The target is the adhesin biosynthesis transcription regulatory PapB family protein from Escherichia.

Target sequence: MFMKLDEHILRHTLSCYRCSVKLTAANICNEHFWLLIELSGVRSEKIIMSLKDYLVDGFSKKEACEKNGVSLSYFSVTLKKLSYINNISALLSEYYHGDF

Starting binder sequence: QFPSPNDTAEELADRVERMVDAGDTSPEMKRQARILYGPAANEFIRHPSPENLRNIERAIALGPRIGDEDDEEAIQLLRDLARAYQ

Backbone model:
Amino acid sequence: MFMKLDEHILRHTLSCYRCSVKLTAANICNEHFWLLIELSGVRSEKIIMSLKDYLVDGFSKKEACEKNGVSLSYFSVTLKKLSYINNISALLSEYYHGDF
Amino acid sequence: QFPSPNDTAEELADRVERMVDAGDTSPEMKRQARILYGPAANEFIRHPSPENLRNIERAIALGPRIGDEDDEEAIQLLRDLARAYQ
């Protein structure tokens, strides 16, 4: 009983960390990235590729922005938008699980 | 070797550690080390275990070799996950 409660608390705590964490270097896979882009309505190829370089392919923010010709300011604003969408999507997914 | 978009955290950590042990300080080594962050966190969250915790610890240990301030948030996430386990 006690071990089961500790494991449940651990899994809940870990889930909460993911829900509140900003998107950071290389922390999502390619398919996840394109879903976020689809939800975001972002259409500029330059900003999309810079975000992919950072979030999926592990380039630094500076490398991604320089490579794609986008300002760090525009990159940062758009990254915040994707992070917000990701957090809301994680919360929304609680309503789609049939898992008890 | 071929690019491996679906490598496990263990495979990525092994590869990066071999690069570092060989004296590699290139941007490509640093990129590979960053790619480890996601799999290490995700595998551990999916299945908290000593084995998956070890891969988080390996990712944290590689952070100084990258030396990029942009990585501090990702490394802090990994530390927070490890602390929650113990």

All structures and binding outcomes here are computed predictions, with no experimental measurements behind them.

Problem: After R34L+Y37A+A84I, is the binder predicted to attach better than the starting design, our first reference?

Solution: No, it is predicted to attach far less well. In the reference, binder R34 on helix 2 hydrogen-bonds to the backbone of target G58 and forms a salt bridge with target E63. Binder Y37 rests against target A25, and binder A84 grazes target L10 and L14. The mutant cannot be placed reliably. Leucine cannot make arginine's polar bonds, a plausible cause, though any of the mutations may contribute.

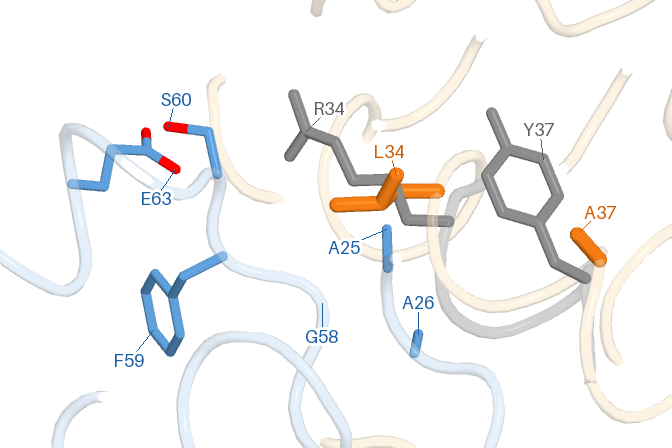
R34L+Y37A overlaid on the reference pose near target A25, G58 and E63, with old side chains gray, new ones orange and target residues blue. The close-ups each come from a single predicted structure, whose polar contacts are dashed; a bond that most other predictions lack is treated as absent in the text.

Problem: Which is predicted to bind more tightly, the I45Q mutant or the reference?

Solution: The mutant, by a large margin, and it becomes the reference. Binder I45 on helix 2 lies against target L14 and R18, whereas the polar glutamine finds no lasting partner. Binder N42 and R46 also lose hydrogen bonds to target R18 and R11, respectively. These losses do not explain the gain.

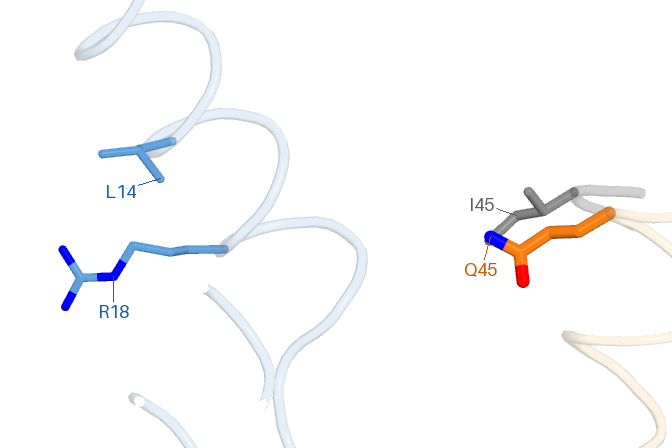
I45Q beside target L14 and R18.

Problem: What does P3R+R34K+I35F do to binding?

Solution: It greatly weakens predicted binding, leaving no trustworthy pose. In the reference, binder P3 is outside the interface, R34 bonds to the backbone of target G58, and binder I35 touches target D57. Lysine keeps the charge but lacks arginine's branched hydrogen-bonding head, and phenylalanine adds bulk, so either could spoil the fit.

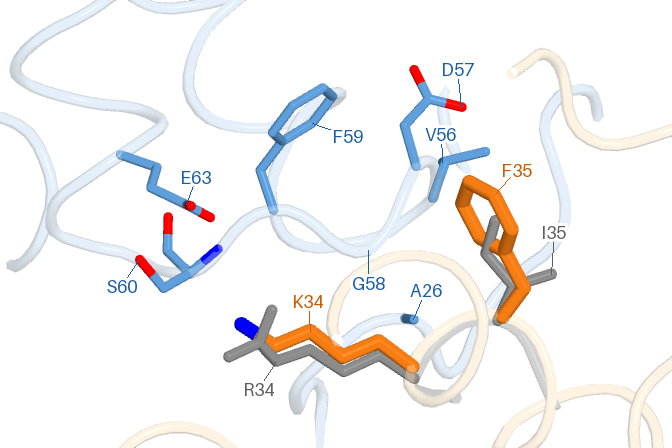
R34K+I35F overlaid on the reference pose near target D57, G58 and E63.

Problem: Is the binder expected to attach better after P64E+A74S?

Solution: Yes, and both mutations are carried forward. Binder position 64 on helix 3 stays out of contact, while position 74 on helix 4 skims target T24 and A25 before and after. The pose shifts, giving salt bridges from binder R34 to target E63 and from binder E73 to target K61, while binder Y37, G38 and D70 lose contacts. Better charge pairing may account for the gain, but neither mutation can be credited alone.

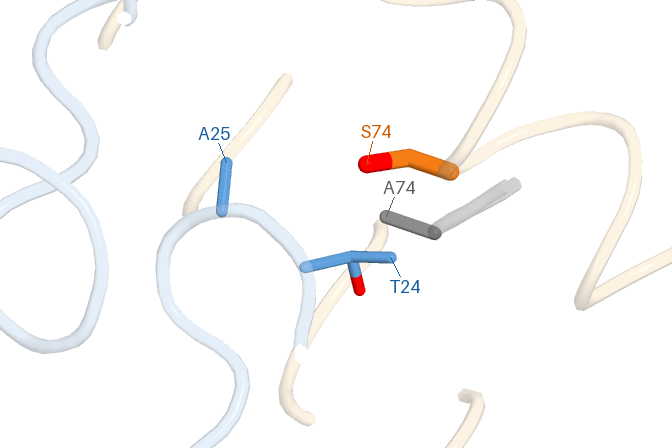
A74S beside target T24 and A25.

Problem: Compare the R31V mutant with the reference: which has the tighter predicted binding?

Solution: The reference does. Binder R31 on helix 2 lies against target G58 and F59 and hydrogen-bonds to the backbone of target D57. Valine keeps the packing, but its side chain cannot donate a hydrogen bond, which suggests that this bond matters.

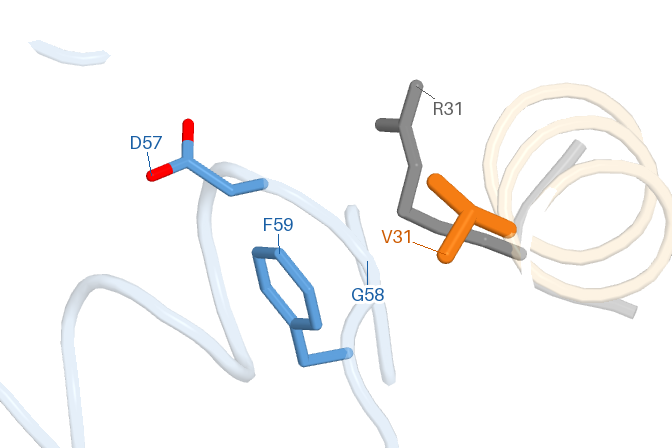
R31V beside target D57, G58 and F59.

Problem: How does R31Y+E73S+L77K affect binding?

Solution: It sharply weakens predicted binding, and no dependable pose emerges. The mutations remove the arginine that bonds to target D57, the glutamate that pairs with target K22 and K61, and the leucine that touches target C19. Losing an acid and adding a lysine near the target's lysines is plausibly unfavorable, but the effects cannot be separated.

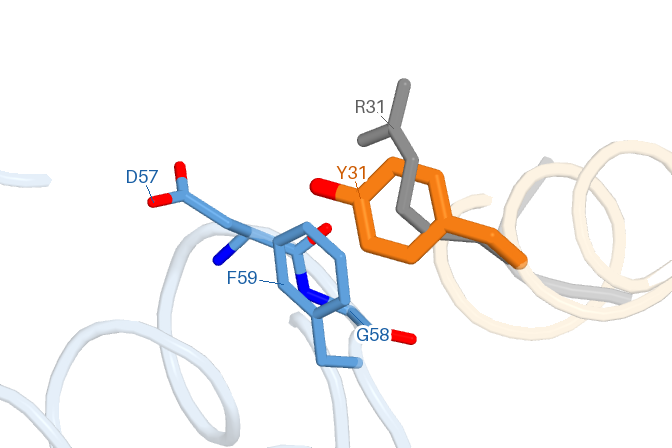
R31Y overlaid on the reference pose near target D57, G58 and F59.

Problem: Does the modelled binder attach better after P39S+E73D+A84L?

Solution: Yes, and this mutant becomes the reference. On helix 4, the shorter binder D73 keeps the salt bridge to target K22 and nestles against it, while losing the one to target K61. Binder L84 reaches target Y17, where alanine only brushed target C19, and binder S39 gives up proline's faint touch on target A26. In the shifted pose, binder D80 hydrogen-bonds to target Y17, and binder N42 to the backbone of target N27. Covering the tyrosine may help, though no mutation is tested alone.

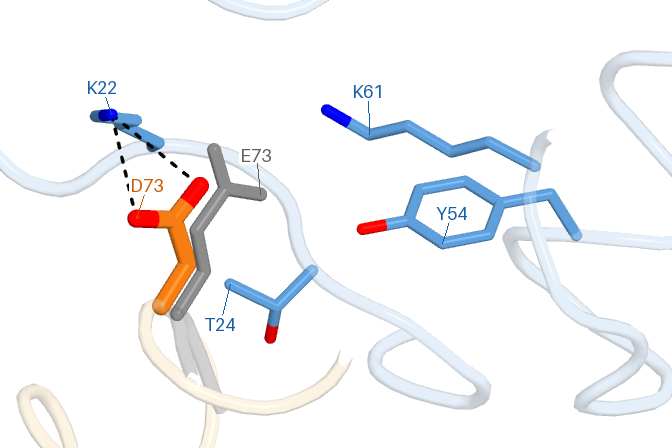
E73D among target K22, T24, Y54 and K61.

Problem: Which is expected to bind more tightly, the G38I mutant or the reference?

Solution: The reference, by far. Binder G38 on helix 2 sits just within reach of target A25 and A26, and the mutant has no credible pose. There is probably too little room for a branched side chain against this target loop.

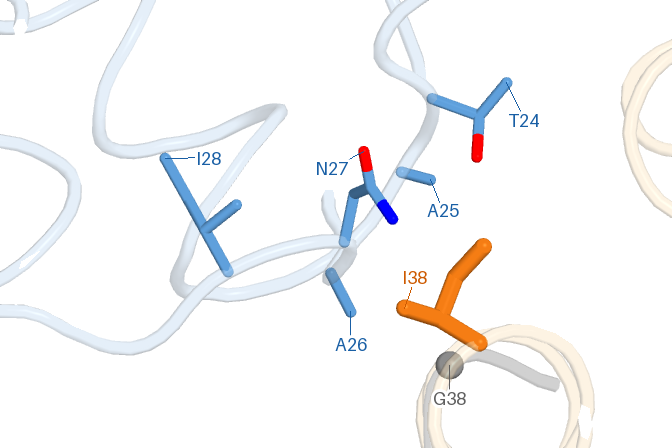
G38I beside target residues T24 to I28.

Problem: What does D73Q+L77Y+D80A do to binding?

Solution: It weakens predicted binding. Neutral binder Q73 touches target K22 and T24 but cannot form aspartate's salt bridge. Binder A80 loses the hydrogen bond and packing with target Y17. Binder Y77 only grazes target S20, in place of leucine's light contacts around target V21 and T24. Removing the acids is a likely cost.

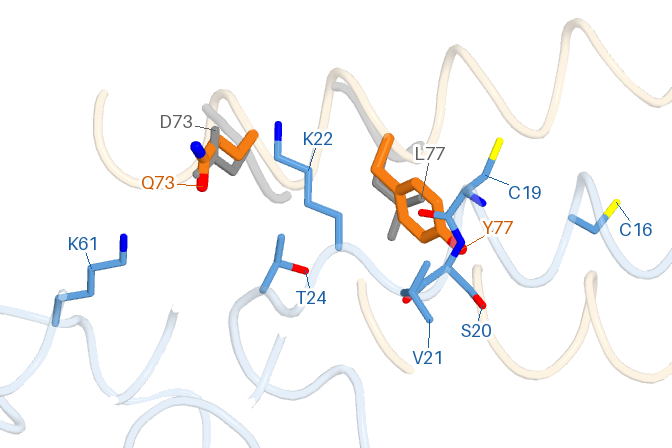
D73Q+L77Y near target S20, V21, K22 and T24.

Problem: After P3A+D70E, is the binder predicted to attach better?

Solution: No, about as before, so the reference stays. Binder position 3, in a loop, remains out of contact. On helix 4, binder D70 only skims target S60, while the longer E70 settles against it and hydrogen-bonds to the backbone of target K61. An added bond need not bring a net gain.

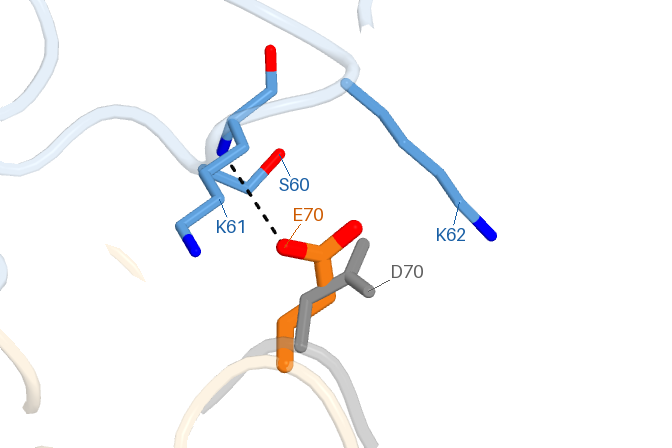
D70E beside target S60, K61 and K62.

Problem: Compare the N42W+D73E+S74H mutant with the reference: which binds more tightly in the prediction?

Solution: The reference does, by a wide margin. Binder W42 loses asparagine's bond to the backbone of target N27. Binder E73 keeps the salt bridge to target K22, and binder H74 turns a light touch on target T24 into a hydrogen bond. However, the pose shifts and binder D80 leaves target Y17. The larger side chains may displace the binder at a cost the new bond cannot repay.

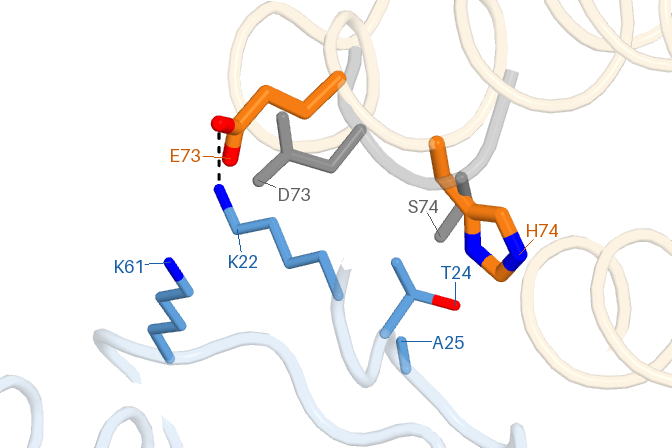
D73E+S74H near target K22, T24, A25 and K61.

Problem: What effect does F2Y+R34E+N42S have on binding?

Solution: It greatly weakens predicted binding, and the mutant cannot be positioned with confidence. Binder F2 has no regular target partner in the reference, but R34E puts a negative charge where arginine pairs with target E63, so repulsion is a reasonable suspect. Binder S42 may also be too short to keep the bond to target N27.

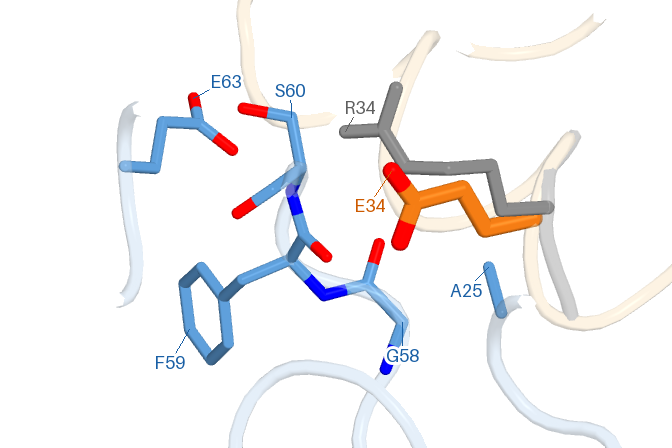
R34E overlaid on the reference pose near target G58, S60 and E63.

Problem: Is the binder expected to attach better after G38V?

Solution: No, far less well. Valine presses against target A26 and N27, where glycine only brushed the loop. Meanwhile binder N42 loses its bond to target N27, and binder R34 and D73 lose packing with target G58 and K22, respectively. As with isoleucine, the added bulk seems to prevent a close approach.

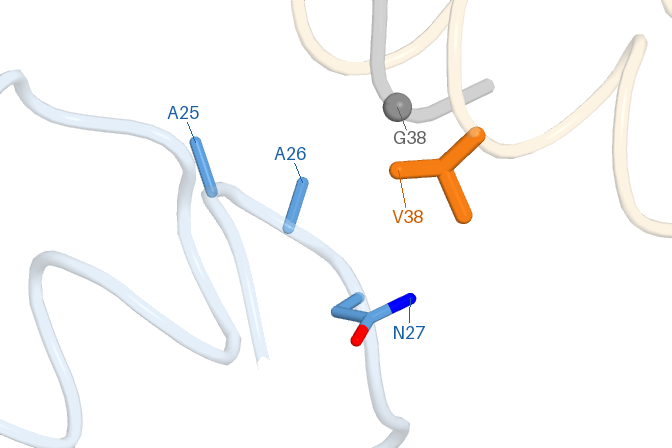
G38V beside target A25, A26 and N27.

Problem: Which has the tighter computed binding, the S4E+E11A+R54S mutant or the reference?

Solution: Neither; they look equivalent, and the reference is kept. These binder positions, in a loop, helix 1 and helix 3, make no lasting target contact before or after. A salt bridge appears between binder D70 and target K62 without noticeable benefit.

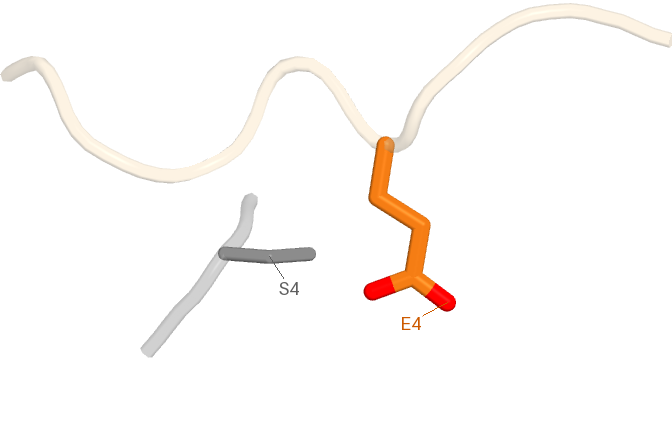
S4E with the old binder overlaid on the new pose and no target residue close enough to draw.

Problem: What does Y37F+L77E do to binding?

Solution: It weakens predicted binding. Binder position 37 is out of regular contact with either ring. Binder E77 replaces leucine's light contacts with a hydrogen bond to target T24, but binder D80 loses its bond to target Y17. That may be a poor exchange, although Y37F could also contribute.

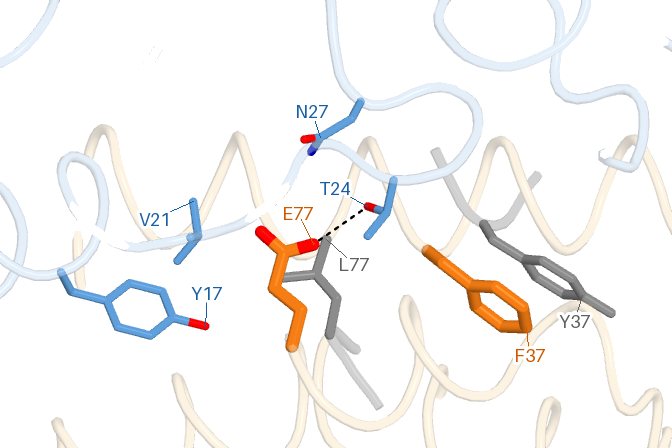
Y37F+L77E with target Y17, V21, T24 and N27.

Problem: Does the modelled binder attach better after L77T?

Solution: No, about as before, and the mutation is not kept. Binder L77 lightly touches target Y17, V21, T24 and N27, and the smaller threonine still grazes Y17 and T24. Leucine's bulk appears to add little here.

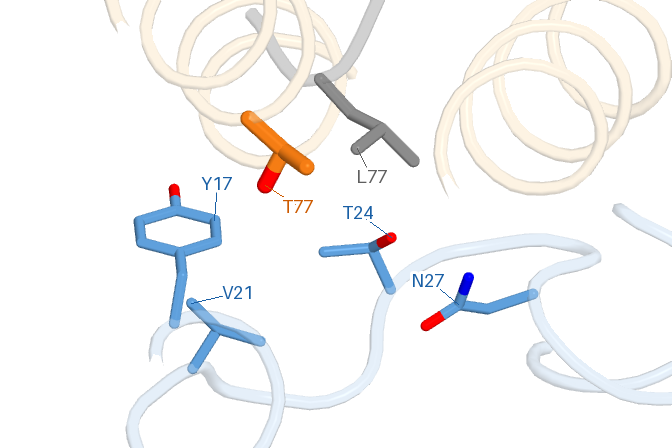
L77T near target Y17, V21, T24 and N27.

The best design overall carries P39S+I45Q+P64E+E73D+A74S+A84L. It has a confidently modelled interface and is predicted to bind far better than the start.

Final binder sequence: QFPSPNDTAEELADRVERMVDAGDTSPEMKRQARILYGSAANEFQRHPSPENLRNIERAIALGERIGDEDDEDSIQLLRDLARLYQ

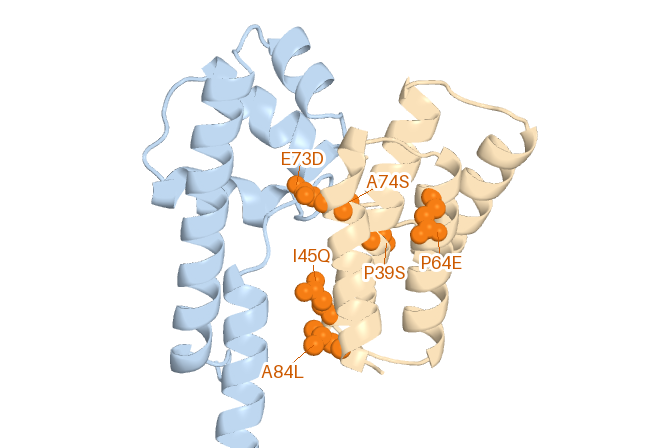
The final complex, with the target pale blue, the binder pale orange and side chains that differ from the start as orange spheres.

On binder helix 2, the predictions favor side chains that bond to the target's backbone: arginine at 31 for target D57, arginine at 34 for target G58 and also the charge of E63, and asparagine at 42 for target N27. They favor glycine at 38 and, for reasons the contacts leave open, glutamine over isoleucine at 45. On helix 4, they favor an acid at 73 facing target K22, with binder D80, L81 and L84 gathered around target Y17, while position 77 accepts leucine or threonine.

The clearest things to avoid are branched side chains at binder position 38 and valine at 31, each tested alone. Combined mutants also argue against replacing binder R34 or N42, or removing the acids at 73 and 80.